Recognizing a mixed polar and nonpolar surface on bacterial aldoketomutase

Aldoketomutase, better known as glyoxalase I, helps cells dispose of the toxic metabolite methylglyoxal. The site considered here sets a binder a mixed chemical problem. Target helices present Arg20, Tyr23, Phe24, Glu95 and Met96, while nearby loops and strands offer Cys98, Pro114, several glycines and exposed backbone polar groups. Acidic side chains, including Glu17 and Glu95, add negative charge. A binder must therefore cover nonpolar surface without leaving polar groups and charges poorly matched.

Target sequence: MDRLKFKFVHNNFNVLELGRSMYFYEEALGLKEIRRITAEDGSFILVYLGDGESPFELELTWLRDRKEPYNLGDNEFHLAFAVKDFEAARAKHREMGCIVYENEKMGIYFIADPDGYWLEILPMLPLKK

The starting binder is a 63-residue minibinder of three helices. Helix 1 places Phe15, Arg16, Phe19 and Arg23 along the site, helix 2 contributes Asn33, Phe36 and Met40, and helix 3 lies near the target's Glu17, Gly19 and Arg20.

Starting binder sequence: GLTEEELRRRLREAFREMFREARQAAKESGGSNLAFARFMASAENVRLIERLQRELREFLRRQ

Modelled complex:
């Protein structure tokens, strides 16, 4: 038995406004709330979003006392999502206005959420090179 | 009164315009993610989204 085996479980984004982020993730990516943890004194809320299939979750952290936008530094990280109908997703994200980068050579693009976190969108089919 | 479809359309349009302007703010600042985030967090934008989401929740509660 491998007692030191680790599994991916979630990624976290701290968000300035919980409602707008939950709306964005449902509209752009179809992610829905699975569960939440609310501090008894109201100081934080953790919302866990899922795609209904994967065990991996996206954690949104809201801190009551954080009033300033988060500075993401160089912003050299991202979370990726695959989609079956890539062109339909691209058209939807273009209409939403959230596309921030497109790489036609690699067949991918990026959207930004309301806090500026980059999300990579790629087709479910294998990339051909 | 506004229908669910109309409230959802207004939310989509508000987000689209906010994203467009936030991308422009970032472009004008050399690609700054902080400029993007500051624009999205302006008091006017926060109030608009909160109002529309509240109106949609109230409409859905009546159904």
């Amino acid at each position: 038995m491998d007692r030191l085996k680790f599994k991916f479980v979630h990624n976290n984004f701290n968000v300035l406004e919980l409602g707008r982020s939950m709306y964005f993730y449902e509209e752009a990516l179809g992610l829905k709330e699975i569960r939440r943890i609310t501090a008894e004194d109201g100081s934080f809320i953790l919302v866990y979003l899922g795609d209904g299939e994967s065990p991996f979750e996206l954690e949104l952290t809201w801190l009551r006392d954080r009033k300033e936008p988060y500075n993401l530094g160089d912003n050299e990280f991202h979370l990726a999502f695959a989609v079956k109908d890539f062109e339909a997703a691209r058209a939807k994200h273009r209409e939403m206005g959230c596309i921030v980068y497109e790489n036609e050579k690699m067949g991918i693009y990026f959207i930004a959420d309301p806090d500026g976190y980059w999300l990579e969108i790629l087709p479910m089919l294998p990339l051909k090179k | 009164g506004l229908t669910e479809e109309e409230l959802r359309r207004r939310l989509r349009e508000a987000f689209r315009e906010m994203f467009r302007e936030a991308r422009q703010a970032a472009k004008e600042s050399g690609g700054s993610n902080l400029a993007f985030a500051r624009f999205m967090a302006s008091a006017e934008n926060v109030r608009l989204i909160e109002r529309l989401q509240r109106e949609l929740r109230e409409f859905l509660r009546r159904q």

Each mutant is ranked by its predicted binding against the current lead, the best design so far. Structures and rankings alike are computed, and only experiments could confirm them.

The first mutant, p.Phe39Tyr, changes an aromatic residue on binder helix 2. It ranks higher than the starting design and becomes the current lead. Neither Phe39 nor Tyr39 makes a steady contact with the target, so the interface does not explain the gain. The mutation keeps the aromatic ring and adds a hydroxyl, but what that hydroxyl contributes remains open.

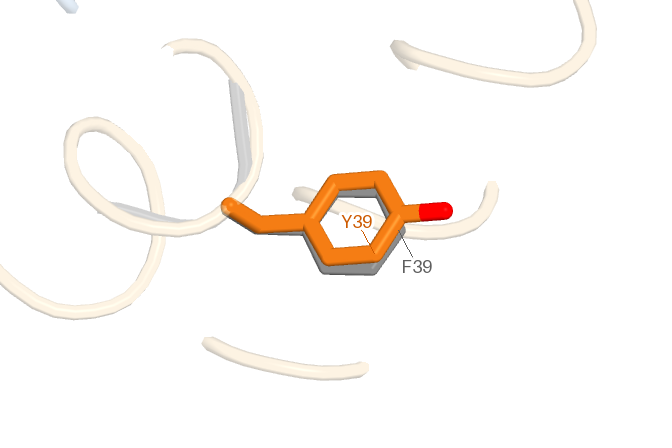
Close-up of p.Phe39Tyr, with the old side chain in gray and the new one in orange; target residues are colored blue in these views, but none is close enough to be drawn here. Dashes in these pictures mark polar contacts in a single prediction; the discussion ignores those that don't recur across predictions.

Two mutations on binder helix 1 come next, p.Arg16Leu + p.Arg20Glu. This mutant ranks far lower, and the lead stays as it was. In the lead, Arg16 forms a salt bridge with the target's Glu95 and lies against Glu95 and Met96; Leu16 keeps only the Met96 contact. Arg20 grazes the target's Gly97, whereas Glu20 has no steady contact. Phe36 also loses its contact with the target's Ala112. Losing a positive charge beside Glu95 probably hurts, but the two mutations cannot be judged separately.

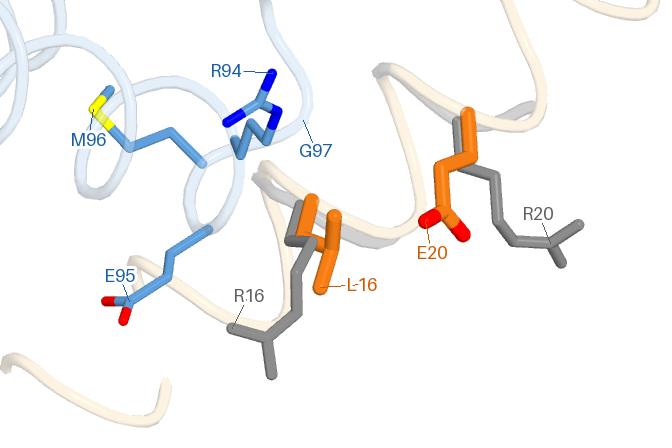
Close-up of p.Arg16Leu + p.Arg20Glu, with the target's Arg94, Glu95, Met96 and Gly97.

The mutant p.Arg20Gln alters the second of those positions alone. It ranks about level with the current lead and is not carried forward. Arg20 and Gln20 both make only a marginal contact with the target's Gly97. The likely reading is that this position can give up its positive charge at little predicted cost.

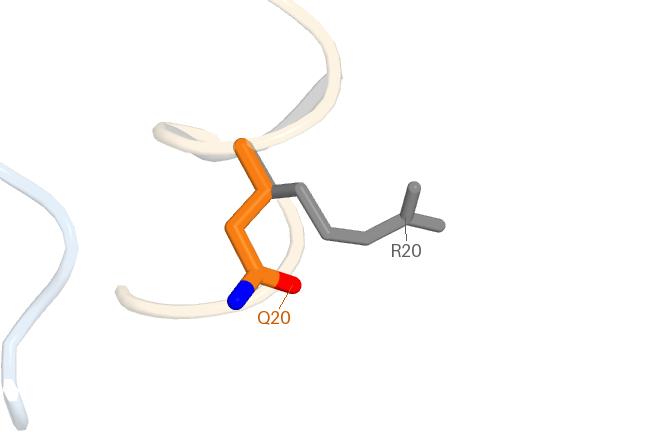
Close-up of p.Arg20Gln, where no target residue is close enough to be drawn.

On binder helix 2, p.Asn33Gln lengthens a side chain but keeps its amide. The mutant ranks higher and replaces the current lead. Asn33 hydrogen-bonds to the backbone of the target's Gly73 and touches Asn75. Gln33 instead hydrogen-bonds to the backbone of Tyr70, Leu72 and Asp115, and rests against Leu72 and Gly116. The longer amide plausibly suits this stretch of exposed backbone better.

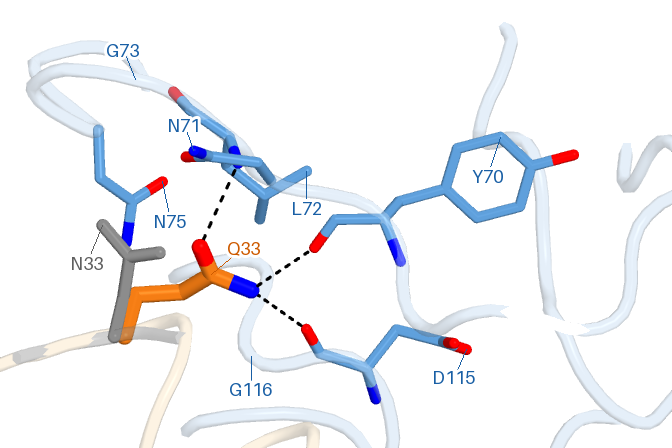
Close-up of p.Asn33Gln, with the target's Tyr70, Asn71, Leu72, Gly73, Asn75, Asp115 and Gly116.

With p.Phe19Asn, a large aromatic residue on binder helix 1 becomes small and polar. The result ranks far lower, leaving the lead unchanged. Phe19 reaches the target's Phe24, Gly97, Cys98, Asp113 and Pro114. Asn19 gains a hydrogen bond to the backbone of Met96 but otherwise touches only Gly97, and the binder's Arg23 loses its contact with Val100. One new hydrogen bond seems a poor exchange for so much buried nonpolar surface.

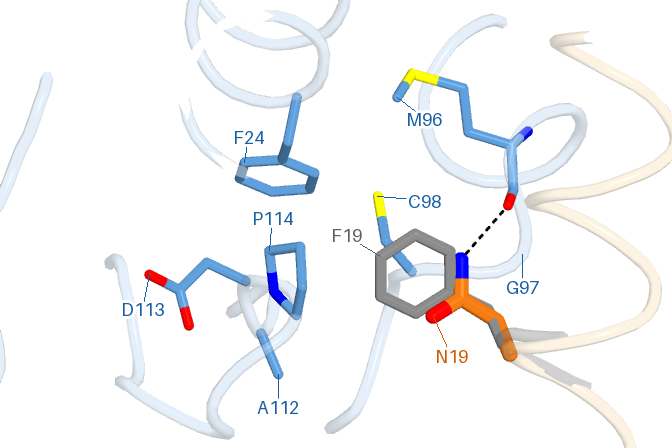
Close-up of p.Phe19Asn, with the target's Phe24, Met96, Gly97, Cys98, Ala112, Asp113 and Pro114.

The next mutant, p.Ala41Thr, enlarges a small residue on binder helix 2. It ranks far lower and is set aside. Ala41 makes light contact with the target's Leu16, Arg20 and Pro69. Thr41 appears to gain: it lies against Leu16 and Pro69 and hydrogen-bonds to Arg20. These contacts do not account for the drop, though the added bulk may fit poorly in a tight spot.

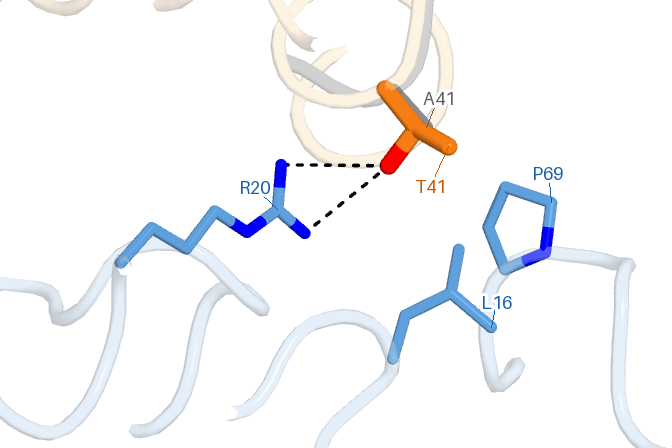
Close-up of p.Ala41Thr, with the target's Leu16, Arg20 and Pro69.

Binder helix 1 changes again in p.Phe15Gln, which ranks lower than the current lead and is not kept. Phe15 lies against the target's Arg20 and Tyr23; Gln15 retains only Tyr23. A flexible polar amide probably covers this surface less well than an aromatic ring does.

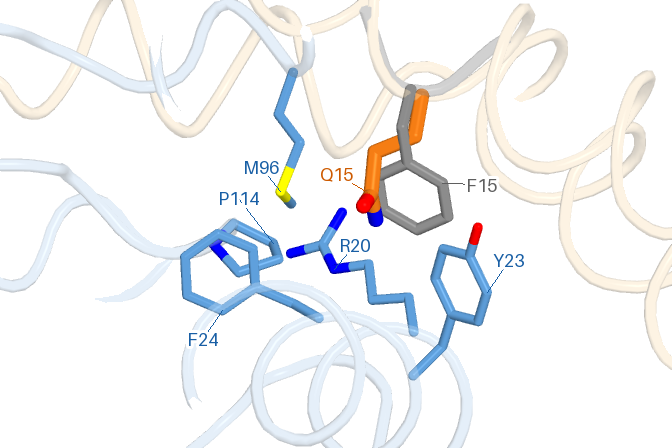
Close-up of p.Phe15Gln, with the target's Arg20, Tyr23, Phe24, Met96 and Pro114.

Two helix 2 positions change together in p.Gln33Met + p.Phe36Arg. This mutant ranks far lower, so the lead stands. In the lead, Gln33 hydrogen-bonds to the backbone of the target's Tyr70, Leu72 and Asp115, while Phe36 covers Ala112 and Gly116. The mutant's placement on the target is not predicted reliably, so its new contacts cannot be read. Met33 cannot offer the amide's hydrogen bonds, and Arg36 puts charge where a nonpolar ring had been; either change could be responsible.

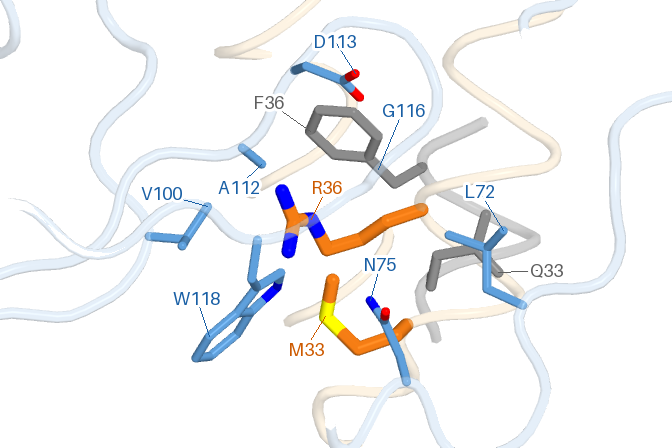
Close-up of p.Gln33Met + p.Phe36Arg, with the target's Leu72, Asn75, Val100, Ala112, Asp113, Gly116 and Trp118.

The pair p.Arg16Leu + p.Ile49Tyr joins a helix 1 mutation to one on helix 3. It ranks far lower, and the lead is retained. Arg16 hydrogen-bonds to the backbone of the target's Glu95 and lies against Glu95 and Met96, while Leu16 touches Met96 alone. Tyr49 keeps Ile49's contact with Arg20 and adds Tyr23. That extra contact does not rescue the mutant, and the lost polar interaction at Glu95 is a plausible cause, though not an isolated one.

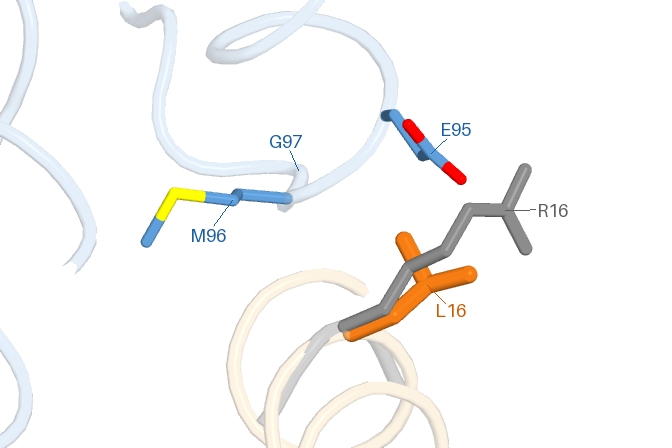
Close-up of p.Arg16Leu, with the target's Glu95, Met96 and Gly97.

A single mutation, p.Phe36Leu, now tests binder position 36 with a smaller nonpolar side chain. The mutant ranks far lower and is not adopted. Phe36 rests on the target's Ala112 and Gly116, but the mutant has no dependable predicted placement from which to read Leu36's contacts. Since leucine is also nonpolar, the size and flat shape of the aromatic ring may matter here.

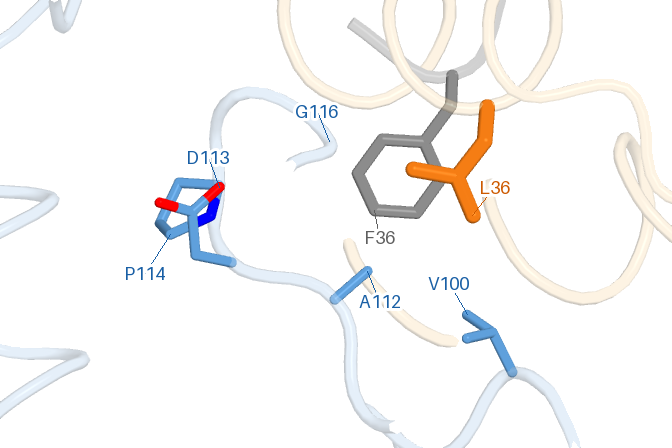
Close-up of p.Phe36Leu, with the target's Val100, Ala112, Asp113, Pro114 and Gly116.

The same position takes another flexible nonpolar residue in p.Phe36Met + p.Ala37Gly. Again the mutant ranks far lower, and the lead holds. Phe36 covers Ala112 and Gly116, while Ala37 lightly meets the target's Pro69, Tyr70 and Asp115. The mutant's pose is too uncertain to show what replaces these contacts. Losing the ring may contribute, but glycine also tends to loosen a helix, so the effects cannot be divided.

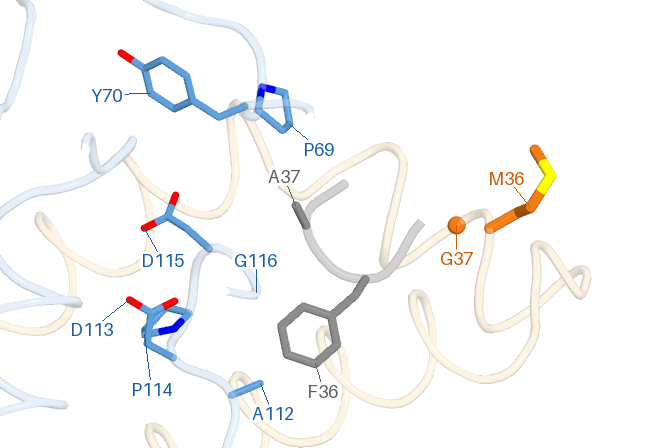
Close-up of p.Phe36Met + p.Ala37Gly, with the variant laid onto the earlier design's pose, beside the target's Pro69, Tyr70, Ala112, Asp113, Pro114, Asp115 and Gly116.

On binder helix 1, p.Arg12Asn ranks about the same as the current lead, which is kept. Arg12 only brushes the target's Tyr23. Asn12 hydrogen-bonds to Tyr23 and Glu27 and lies against Glu27. The contacts do not show why these apparent additions bring no predicted advantage.

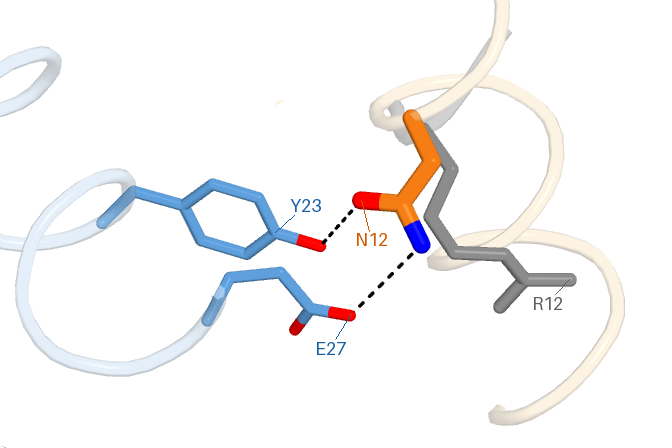
Close-up of p.Arg12Asn, with the target's Tyr23 and Glu27.

The mutant p.Phe19Tyr + p.Arg38Asp combines a change on helix 1 with one on helix 2. It ranks lower, and nothing is carried forward. Tyr19 keeps the target's Phe24, Gly97 and Cys98 and hydrogen-bonds to the backbone of Ala112 and Asp113, but gives up Phe19's packing against Asp113 and Pro114. Position 38 only skims Pro69 before and after. Elsewhere, Phe36 gains Pro114, while Arg23 loses Val100 and Gln33 loses Gly116. A hydroxyl may be costly in this largely nonpolar contact, but the charge reversal at position 38 clouds the inference.

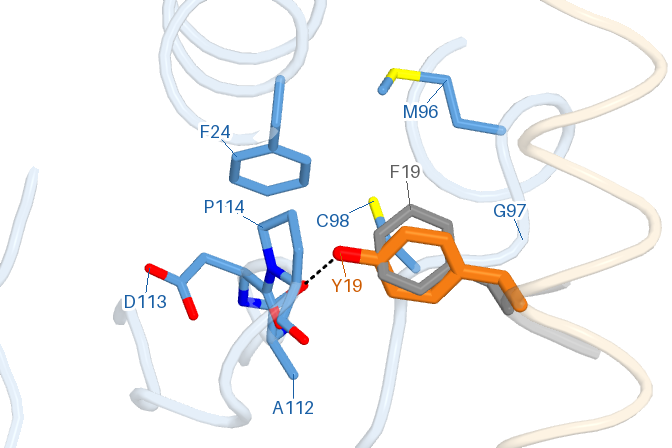
Close-up of p.Phe19Tyr, with the target's Phe24, Met96, Gly97, Cys98, Ala112, Asp113 and Pro114.

Helix 3 is the setting for p.Gln53Tyr, which ranks lower and leaves the lead in place. Gln53 hydrogen-bonds to the backbone of the target's Gly19 and rests against that residue. Tyr53 still touches Gly19 and adds Tyr23, but the hydrogen bond is gone. Gln33 also loses its contact with Gly116, while Glu50 no longer sits close to the like-charged Glu17. The missing amide interaction probably outweighs the extra aromatic contact.

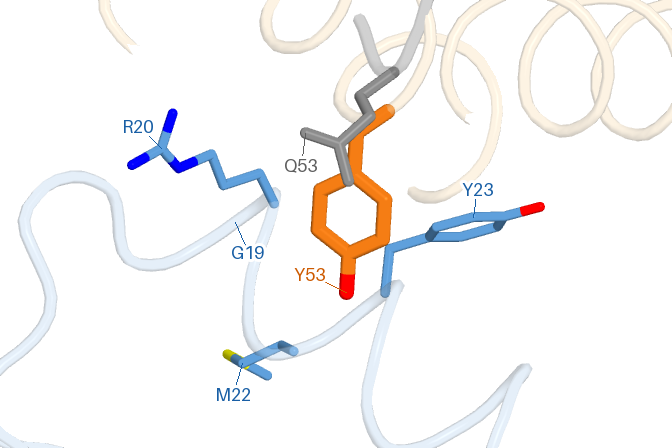
Close-up of p.Gln53Tyr, with the target's Gly19, Arg20, Met22 and Tyr23.

A return to position 19 gives p.Phe19Leu, nonpolar but without a ring. The mutant ranks lower and is dropped. Leu19 keeps the target's Gly97 and Cys98 but loses Phe24, Asp113 and Pro114. Phe15 picks up Phe24 and Pro114, and Arg23 picks up Gly97, yet the rank still falls. The smaller side chain probably cannot span the surface that phenylalanine covers.

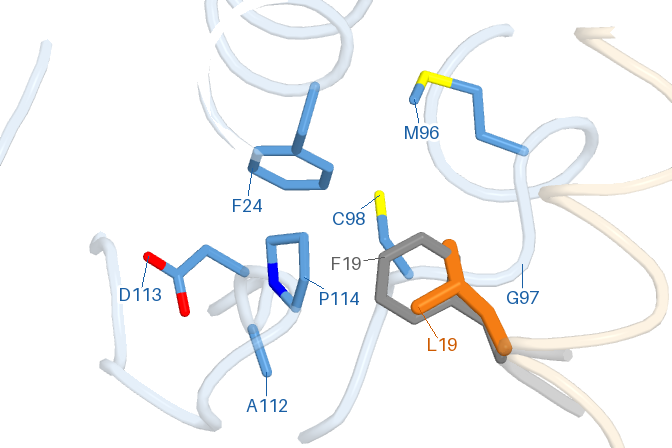
Close-up of p.Phe19Leu, with the target's Phe24, Met96, Gly97, Cys98, Ala112, Asp113 and Pro114.

In p.Arg23Val + p.Ala41Met, helix 1 loses a charged side chain and helix 2 gains a bulky one. The mutant ranks far lower, and the lead remains. Arg23 hydrogen-bonds to the backbone of the target's Gly97 and lies against Val100; Val23 only grazes both. Met41 gains fuller contact with Leu16 and Glu17, but Gln33 loses Gly116. Valine cannot replace arginine's hydrogen bond, and methionine may be too large, but the pair does not show which matters more.

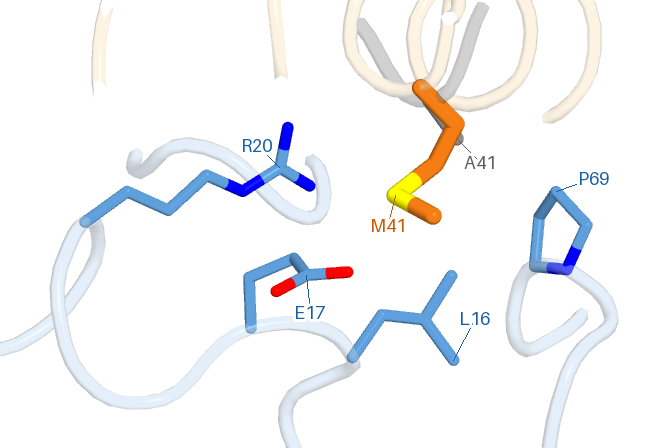
Close-up of p.Ala41Met, with the target's Leu16, Glu17, Arg20 and Pro69.

The last mutant, p.Leu7His + p.Glu50Arg, changes one residue on helix 1 and another on helix 3. It ranks higher and becomes the current lead. Position 7 has no steady target contact before or after. At position 50, Glu50 sits near the target's Glu17, like charge beside like, whereas Arg50 forms a salt bridge with it. Arg16 loses its hydrogen bond to the Glu95 backbone. The better charge match at Glu17 is a plausible reason for the gain, though the contribution of His7 is not isolated.

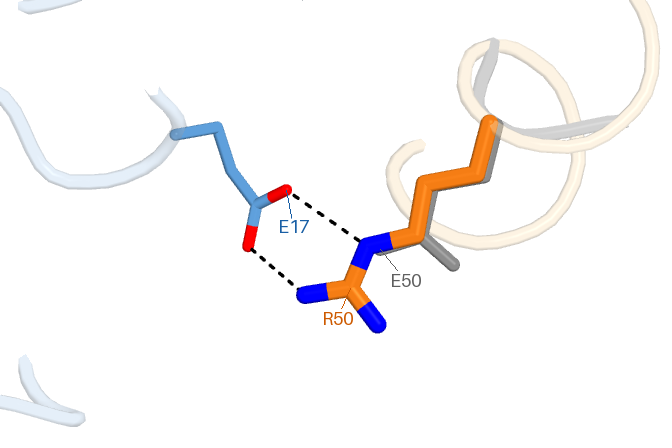
Close-up of p.Glu50Arg, with the target's Glu17.

The best design overall is this last mutant, which carries p.Leu7His, p.Asn33Gln, p.Phe39Tyr and p.Glu50Arg and ranks far higher than the starting design. In its predicted complex, Arg16 forms a salt bridge with the target's Glu95, and the Phe19 and Gln33 contacts described above are in place.

Final binder sequence: GLTEEEHRRRLREAFREMFREARQAAKESGGSQLAFARYMASAENVRLIRRLQRELREFLRRQ

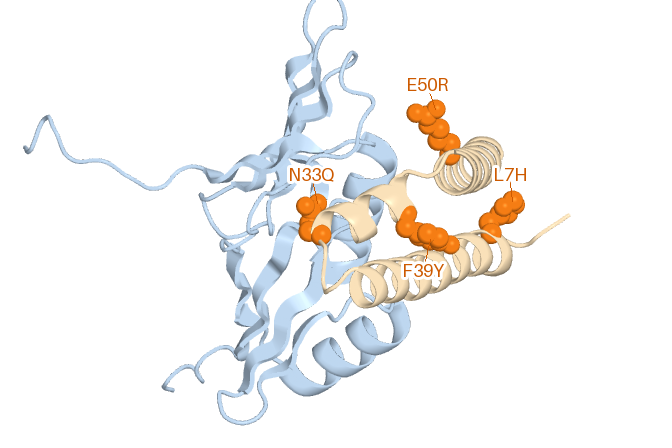
The whole final complex, with the target in pale blue, the binder in pale orange, and the side chains that differ from the start as orange spheres.

For this target, the predictions favor a binder that sets aromatic rings among well-placed polar side chains. Position 19 carries much of the interface and favors phenylalanine: asparagine and leucine both rank lower, as does tyrosine in a paired mutant. Position 36 also favors phenylalanine, since leucine alone ranks far lower, as do the pairs containing methionine or arginine. Phenylalanine is preferred to glutamine at position 15.

Polar side chains matter where they meet the target's backbone or its acids. Glutamine is favored over asparagine at position 33 and over tyrosine at position 53. Arginine appears useful at position 16, near Glu95, and at position 23, near Gly97, although its replacements there were tried only in pairs. Arginine at position 50 suits the nearby Glu17, with the same reservation.

Position 41 is best kept small: threonine ranks far lower despite its added contacts, and methionine does so in a pair. Positions 12 and 20 tolerate the single changes to asparagine and glutamine. The benefit of tyrosine at position 39 is predicted but unexplained. What to avoid, then, is trimming the central rings, removing polar groups that meet the target's backbone, placing acids beside Glu17, and assuming that more contacts always mean stronger predicted binding.